The target is the phycobilisome degradation protein NblA from Cyanobacteriota.

Target sequence: MNDLSLAPDLSEVFAKVSSSGRMTLQDCQHLRTVLLENQISDEEKQAIDRLLYAIRLGRIQVIEEPHA

Starting nanobody, numbered sequentially along the chain: EVQLVESGGRLVRTGGSLRLSCAASGRTFDIIVVGWFRQAPGKEREVVAAINADFGETWHADFVKGRFTISRDNAKNTVYLQMNSLKPEDTAVYYCAAVVFTSSGRSSKYWGQGTQVTVSS

Here is the predicted structure of the unmutated complex.
């Protein structure tokens, strides 16, 4: 899955959210593309679903990255 | 429950162009991302391009970069794949897929039935 090789990037997103309670807009869009993958594990899918749901509930804030 | 119908696949010559359409119906407002995939005989299905439904951000695989463009209409119910500079190796069944995320907190992926693209030398 080289074009959508997202598993290491997924761990980075979870770490950011765990430490800050925030997620960038780019990371949120990245999670959506990971859900297209057929090779995502059930555990990874459930974890992404929980993050998306926490965003919907307002428990995680989606922020824009500063633009250069 | 989303239904996806691809159309536009046909025989074209090398160097030609073709636009594929993926029409979505049902609970389309829950769609968060749409992707185009392709599968040639005897090969695994591979992702070609994706578009995020809310922001319009796109991604394209390296093997189609500069030649294929994913887009959507203003109503967000139809996603397109513009295919230029077609090569025989682009011959495949092209599928669209959509991920839906509902108020229940669960995502689901739906597939269309596919449309055949054949590129002759």
């Amino acid at each position: 899955m080289n074009d959508l090789s997202l598993a290491p990037d997924l761990s980075e997103v979870f770490a950011k959210v765990s430490s800050s309670g925030r997620m960038t807009l780019q990371d949120c869009q990245h999670l959506r593309t990971v859900l297209l993958e057929n090779q995502i594990s059930d555990e990874e899918k459930q974890a992404i679903d929980r993050l998306l749901y926490a965003i919907r509930l307002g428990r995680i804030q989606v922020i824009e990255e500063p633009h250069a | 429950e989303v239904q996806l119908v691809e159309s536009g696949g046909r025989l074209v010559r090398t160097g030609g162009s073709l636009r594929l359409s993926c029409a979505a119906s049902g609970r389309t407002f829950d769609i968060i991302v749409v992707g185009w995939f392709r599968q040639a005989p005897g090969k695994e299905r591979e992702v070609v391009a994706a578009i995020n439904a809310d922001f319009g951000e796109t991604w394209h695989a390296d093997f189609v970069k500069g030649r294929f463009t994913i887009s959507r209409d203003n109503a967000k119910n139809t996603v397109y794949l513009q295919m230029n500079s077609l090569k025989p190796e682009d011959t495949a069944v092209y599928y669209c897929a959509a991920v839906v995320f509902t108020s229940s907190g669960r995502s689901s992926k739906y597939w269309g039935q596919g449309t055949q693209v054949t590129v002759s030398s």

Every structure and binding outcome here comes from prediction, and nothing has been measured.

The first candidate is G35N+G105S. In the binder, G35 of CDR1 grazes the target's L36, and G105 of CDR3 grazes its D49 and Y53. The model says the pair greatly weakens the interface, so the starting design remains the running best. The variant cannot be placed on the target with confidence. Either glycine may mark a tight spot or allow an unusual backbone conformation, but the two edits cannot be judged separately.

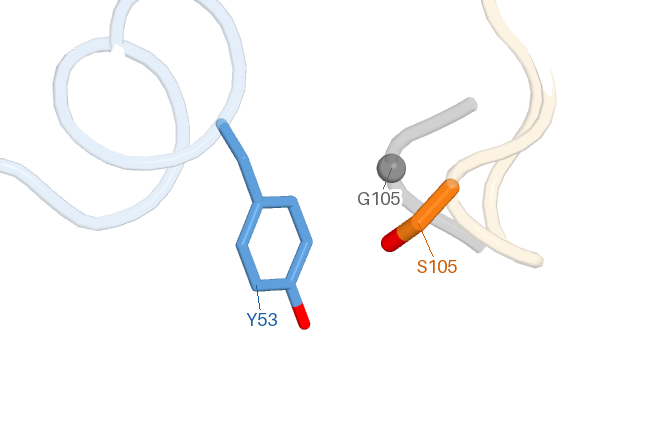
G105S is overlaid on the earlier pose near target Y53, with the old side chain gray, the new one orange and the target blue. Each close-up shows one of several predicted models, with close polar atoms joined by dashes; the text follows the consensus of the predictions, so the two can differ.

Next comes S107Y in CDR3, where the serine hydrogen-bonds to the target's K45 and D49 through both its backbone and its side chain. Under this variant, interaction with the target is predicted to be strongly disfavoured, and the edit is dropped. No reliable pose emerges. Tyrosine keeps a hydroxyl but carries it at the far end of a ring, probably too far out for such a compact polar site.

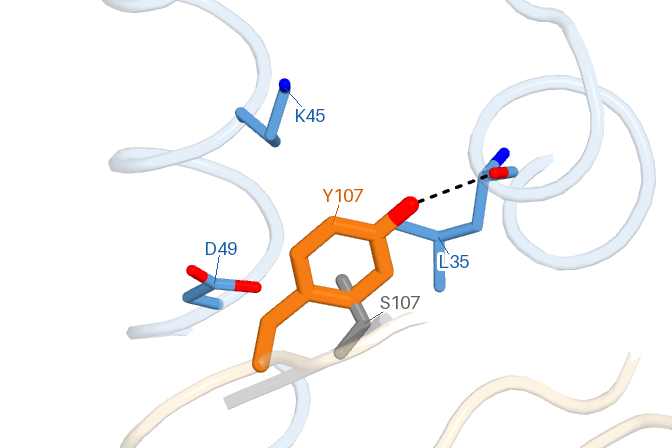
S107Y is shown with target residues L35, K45 and D49.

K109I replaces a CDR3 lysine that lies against the target's L36 and hydrogen-bonds to that residue's backbone and to N38. It likely makes the nanobody a far looser binder than the running best, and the lysine stays. The model finds no convincing placement for the variant. Isoleucine is shorter and branched, and its side chain cannot donate a hydrogen bond, which suggests that hydrophobic contact alone is not enough here.

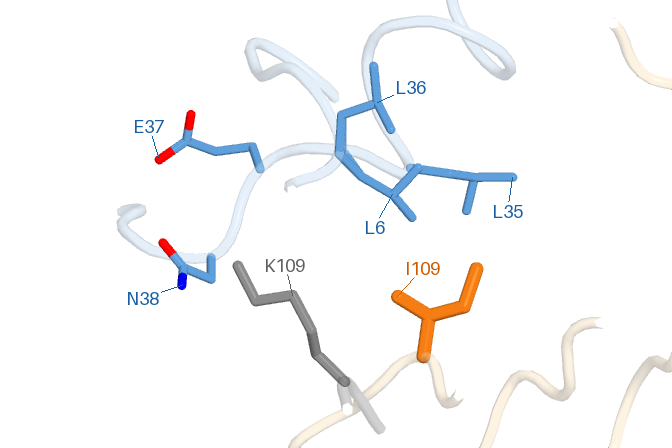
K109I is shown with target L6 and the stretch from L35 to N38.

A97Y puts a ring at the base of CDR3, where the alanine only brushes the target's L36. Predicted binding goes down sharply, and the edit is set aside. There is no trustworthy pose to inspect, but a tyrosine may well crowd L36 or the binder's own side chains around it.

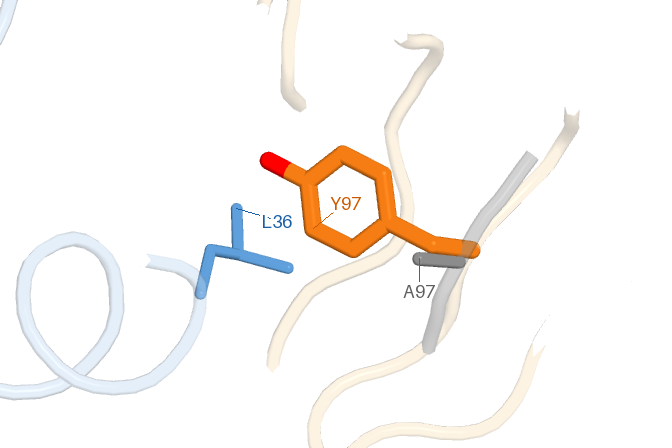
A97Y is overlaid on the earlier pose beside target L36.

G35I+S103D changes the CDR1 glycine near the target's L36, together with a CDR3 serine in marginal contact with its Y53 and R56. In predicted binding, the advantage goes to the running best by a wide margin, and neither edit is kept. The variant's position on the target is uncertain. Isoleucine may be too bulky at 35, or aspartate may disturb CDR3 despite the nearby arginine, and the pair does not tell us which.

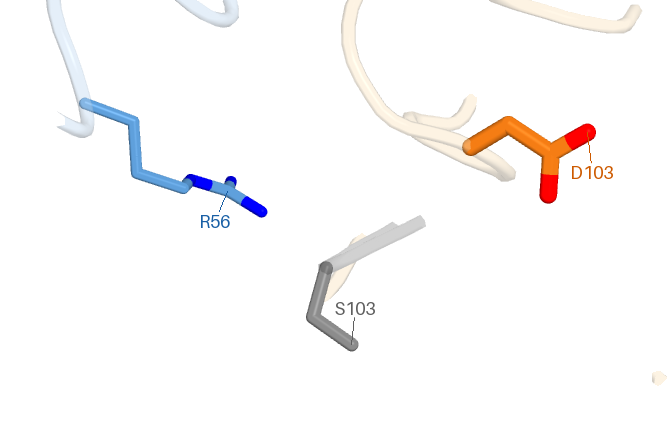
S103D is overlaid on the earlier pose beside target R56.

G35A adds just a methyl group to the same glycine at the edge of the target's L36. Where this edit is made, modelled affinity is preserved, and the running best is unchanged. The alanine now rests against L36, while binder N52 gains contact with target R32 and binder F55 with target V62. There seems to be room for a methyl, although filling it brings no clear benefit.

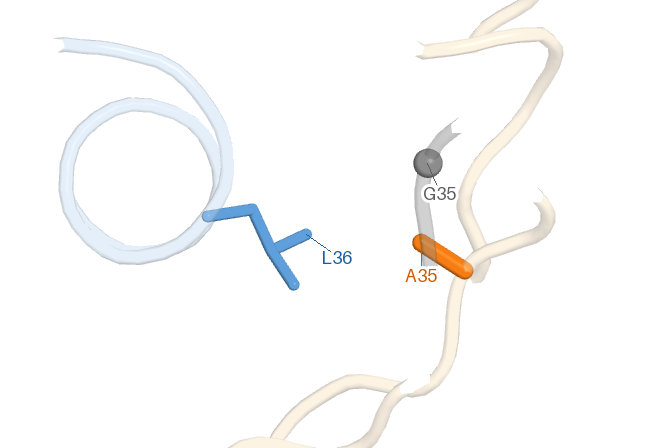
G35A is shown next to target L36.

S107T adds a methyl to the CDR3 serine that bonds with the target's K45 and D49. The model says this leaves the interface about as strong as before, and the serine is retained. Threonine keeps those hydrogen bonds and also leans on D49, presumably because its hydroxyl sits as close to the backbone as serine's. Elsewhere, binder V47, N52 and F55 pick up target E37, R32 and V62 respectively, while binder F101 loses D49 and T102 loses its backbone bond to R56. These shifts may roughly cancel.

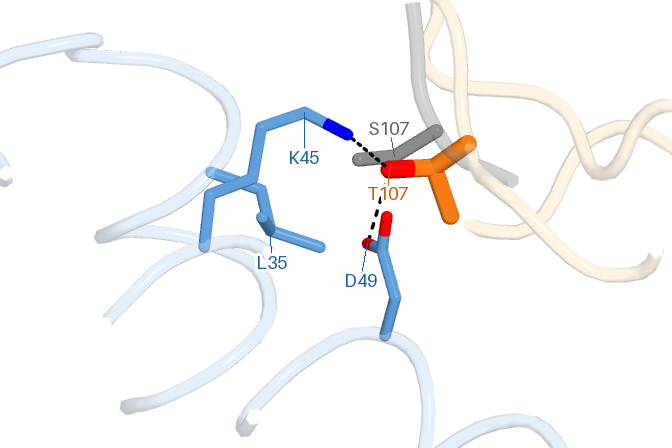
S107T is shown among target L35, K45 and D49.

R106K exchanges one positive side chain for another at a CDR3 position that only skims the target's D49. Under this variant, the interaction is expected to be essentially unaffected, and the edit is not carried forward. Lysine makes the same marginal contact, so the arginine's particular shape probably contributes little.

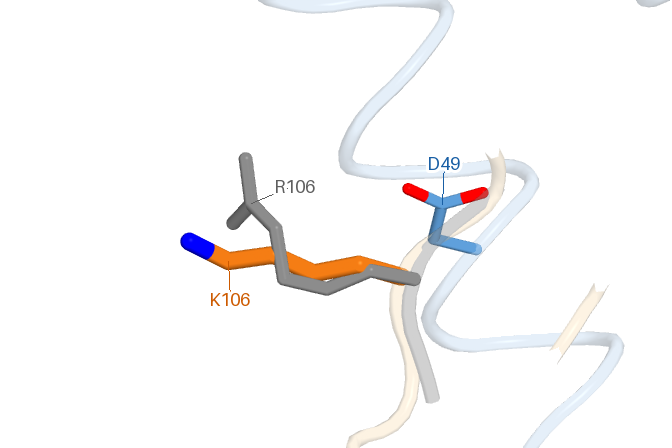
R106K is shown near target D49.

S104P alters a CDR3 serine that has no consistent contact with the target. It likely makes the nanobody a tighter binder, and this candidate becomes the running best. The proline sits against the target's Y53. The backbones of binder F29 and I31 gain hydrogen bonds to target R56 as T102 loses its own, binder V47 meets target E37, and binder F101 leaves D49. Proline offers a nonpolar ring that suits an aromatic neighbour, and it restricts the backbone, so the gain may come from both packing and a better-set loop.

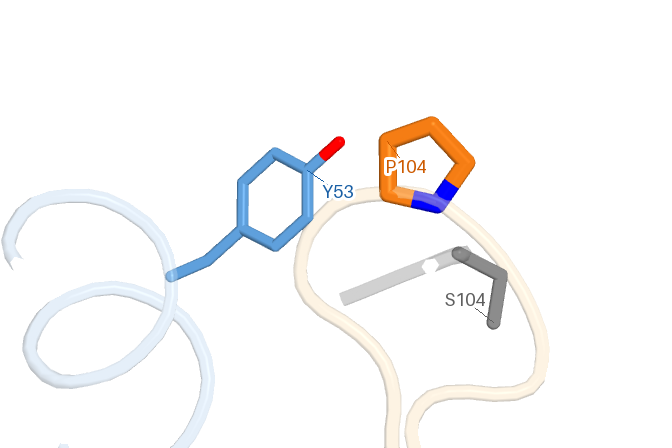
S104P is shown with target Y53.

On that background, V33N changes a CDR1 valine that nestles against the target's R32 and L36. Computed binding goes down, so the valine stays. Asparagine still touches R32 and adds a hydrogen bond to its backbone, but the L36 contact disappears, as does a bond from binder N52 to R32. The new polar contact apparently does not repay these losses.

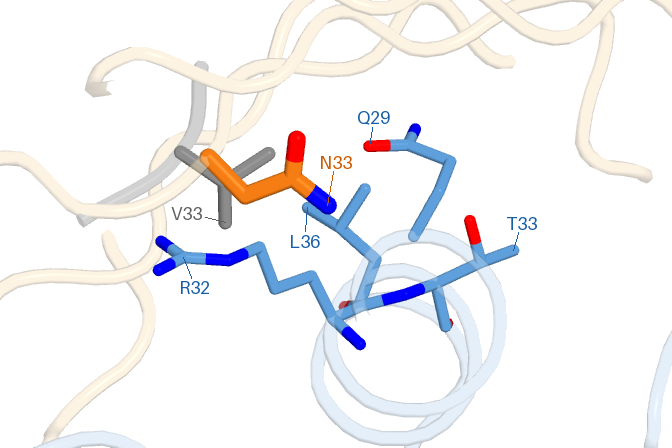
V33N is shown with target Q29, R32, T33 and L36.

K109R returns to the CDR3 lysine, which in the running best lies along the target's L36 and bonds to its backbone. Against the running best, the predicted advantage goes to the variant, which takes its place and now carries S104P+K109R. Arginine keeps the L36 interactions, adds a hydrogen bond to the backbone of target E37 and rests against N38. Its broad guanidinium group probably suits the exposed carbonyls at this helix end, which lysine serves less fully and isoleucine cannot serve at all.

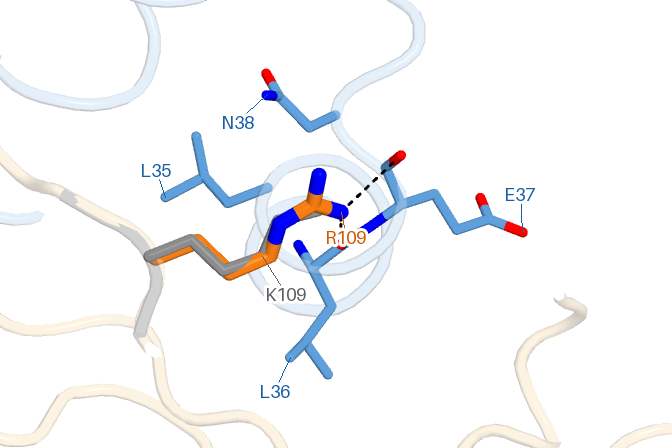
K109R is shown with target L35, L36, E37 and N38.

W59N removes a large CDR2 ring that lies against the target's T33. With this edit, predicted affinity holds about level, and the running best keeps its tryptophan. The asparagine hydrogen-bonds to target Q29 and T33. This polar patch seems to accept either hydrogen bonding or aromatic packing on similar terms.

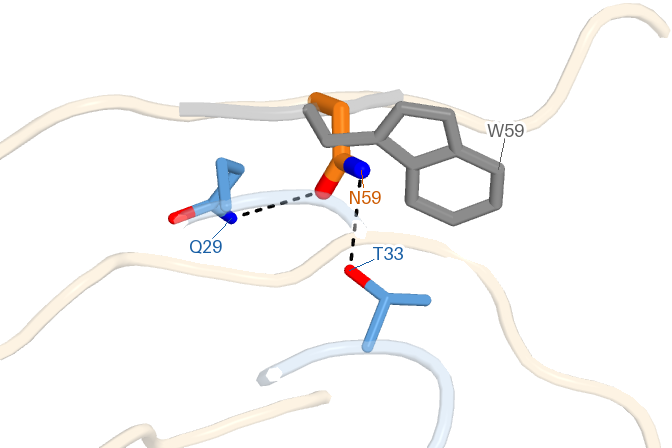
W59N is shown with target Q29 and T33.

A97W places the largest side chain at the CDR3 alanine that just reaches the target's L36. The model says it severely weakens the interface, and the edit is discarded. As with tyrosine, no dependable pose results. Both aromatics faring so poorly suggests that this position lacks room for a ring.

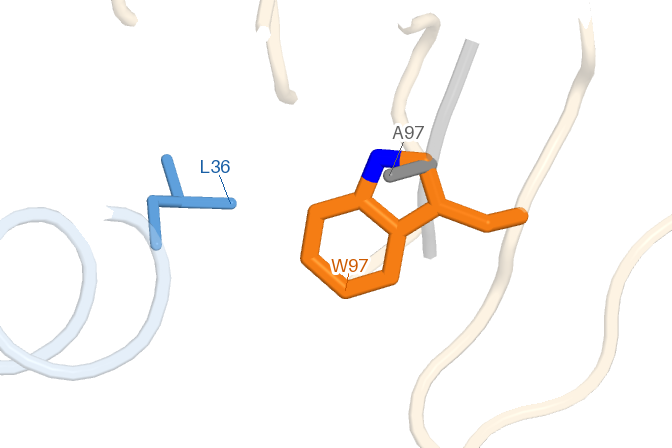
A97W is overlaid on the earlier pose next to target L36.

E57S+V100A shortens two side chains: a CDR2 glutamate that lies against the target's Q29, and a CDR3 valine with no lasting target contact. Under this variant, interaction is predicted to be favoured, and both edits join the running best. S57 hydrogen-bonds to Q29 and touches target L25, A100 still makes no consistent contact, and binder I32 loses its packing against target R32. Serine may fit more neatly beside Q29, but alanine could be helping indirectly through the loop, so neither can take the credit alone.

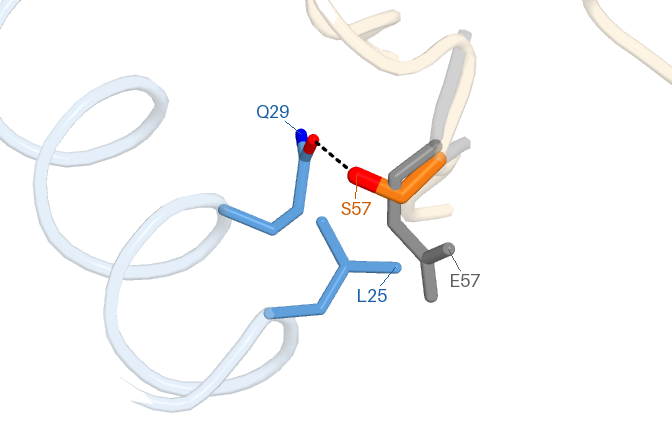
E57S is shown with target L25 and Q29.

N52D puts a negative charge on a CDR2 residue that both touches and hydrogen-bonds to the target's R32. It likely leaves the binder neither tighter nor looser, and the asparagine is kept. Aspartate stays in contact with R32 but loses the hydrogen bond and forms no salt bridge, while binder I32 regains its packing there. Binder D54 already pairs with that arginine, which may leave little for a second acid to add.

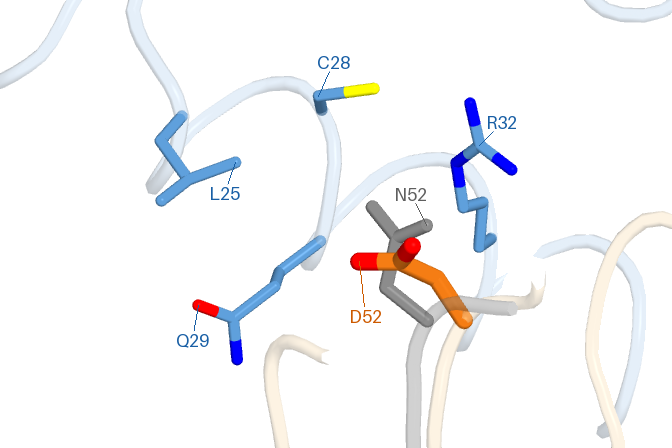
N52D is shown with target L25, C28, Q29 and R32.

S57L replaces the new CDR2 serine, which touches the target's L25 and bonds to Q29. Modelled binding falls, and the serine remains. Leucine contacts both residues but cannot make the hydrogen bond. The inference is that a small polar group serves better here than extra hydrophobic surface.

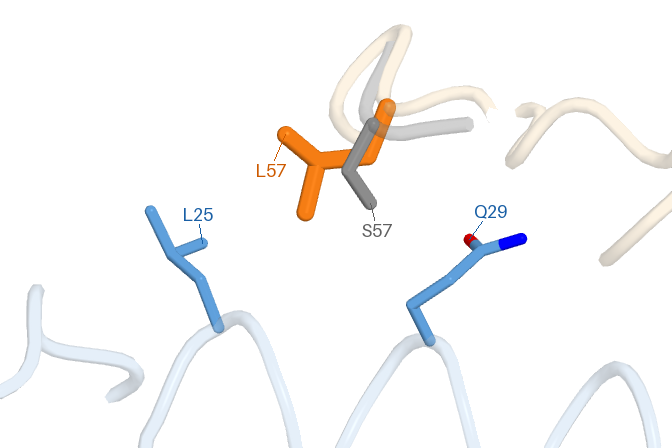
S57L is shown beside target L25 and Q29.

V99Y enlarges a CDR3 valine seated on the target's L35 and L36. The predicted comparison goes heavily to the running best, and the edit is dropped. Tyrosine keeps both leucine contacts, reaches target K45, and hydrogen-bonds to N38 and the L35 backbone, while binder I32 again touches R32. However, binder R109 loses its packing on L36 and its bond to the E37 backbone. The ring probably intrudes on the arginine's site, although the contacts alone do not explain so large a loss.

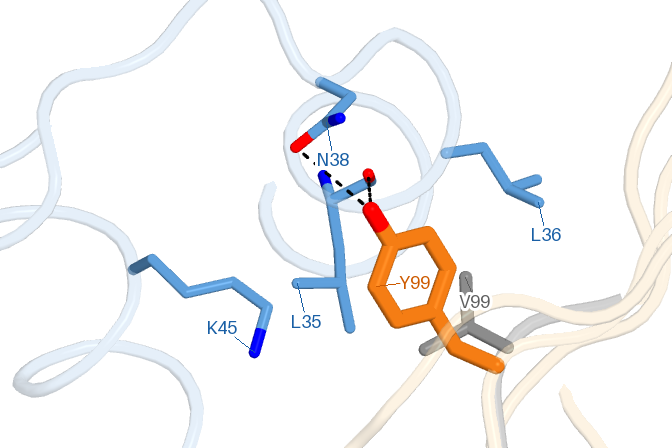
V99Y is shown with target L35, L36, N38 and K45.

S107N substitutes an amide for the hydroxyl of the CDR3 serine bonded to the target's K45 and D49. Where it is made, predicted affinity drops steeply, and the running best stands. Asparagine keeps the backbone bond to K45 and a side-chain bond to D49, against which it also packs, but it loses the side-chain bond to K45 and the backbone bond to D49. Taken with threonine and tyrosine, this points to a need for a hydroxyl close to the main chain, able to donate and accept at once.

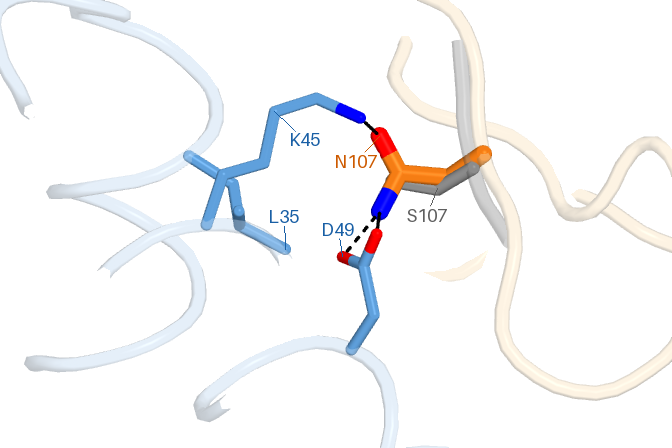
S107N is shown with target L35, K45 and D49.

The best design overall carries E57S+V100A+S104P+K109R and is predicted to bind far better than the start, with a confidently modelled interface.

Final sequence: EVQLVESGGRLVRTGGSLRLSCAASGRTFDIIVVGWFRQAPGKEREVVAAINADFGSTWHADFVKGRFTISRDNAKNTVYLQMNSLKPEDTAVYYCAAVAFTSPGRSSRYWGQGTQVTVSS

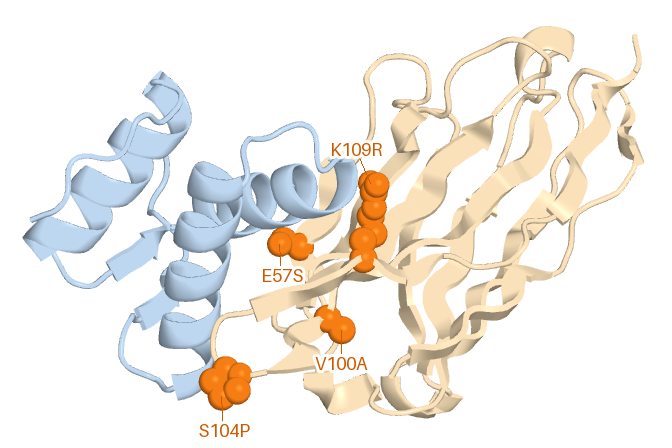
The whole final complex is shown with the target pale blue, the binder pale orange and the side chains that differ from the start as orange spheres.

Against NblA, the predictions favour a binder that surrounds the target's L35 and L36 with closely fitting hydrophobic side chains, supplied here by V33, F37 and V99. Nearby, they favour small residues, with glycine or alanine at binder position 35 and alanine at 97. Arginine is preferred at 109, where it reaches the backbone of target L36 and E37, and serine or threonine at 107, between target K45 and D49.

On the target's Y53 side, the favoured arrangement has binder F101 against L52, Y53 and R56, a proline at 104 against Y53, and the CDR1 backbone bonded to R56. In CDR2, N52 and D54 hold target R32, D54 also pairs with R56, and F55 covers target L25, C28, I55 and V62. Serine is preferred to leucine at binder position 57, while 52, 59 and 106 each tolerate the alternative tried.

The predictions argue against aromatic rings at binder positions 97, 99 and 107, asparagine at 33 or 107, and hydrophobic replacements for the hydrogen-bonding side chains at 57 and 109. They do not reward added contacts as such, and tend to favour side chains whose size and hydrogen-bonding geometry fit the site.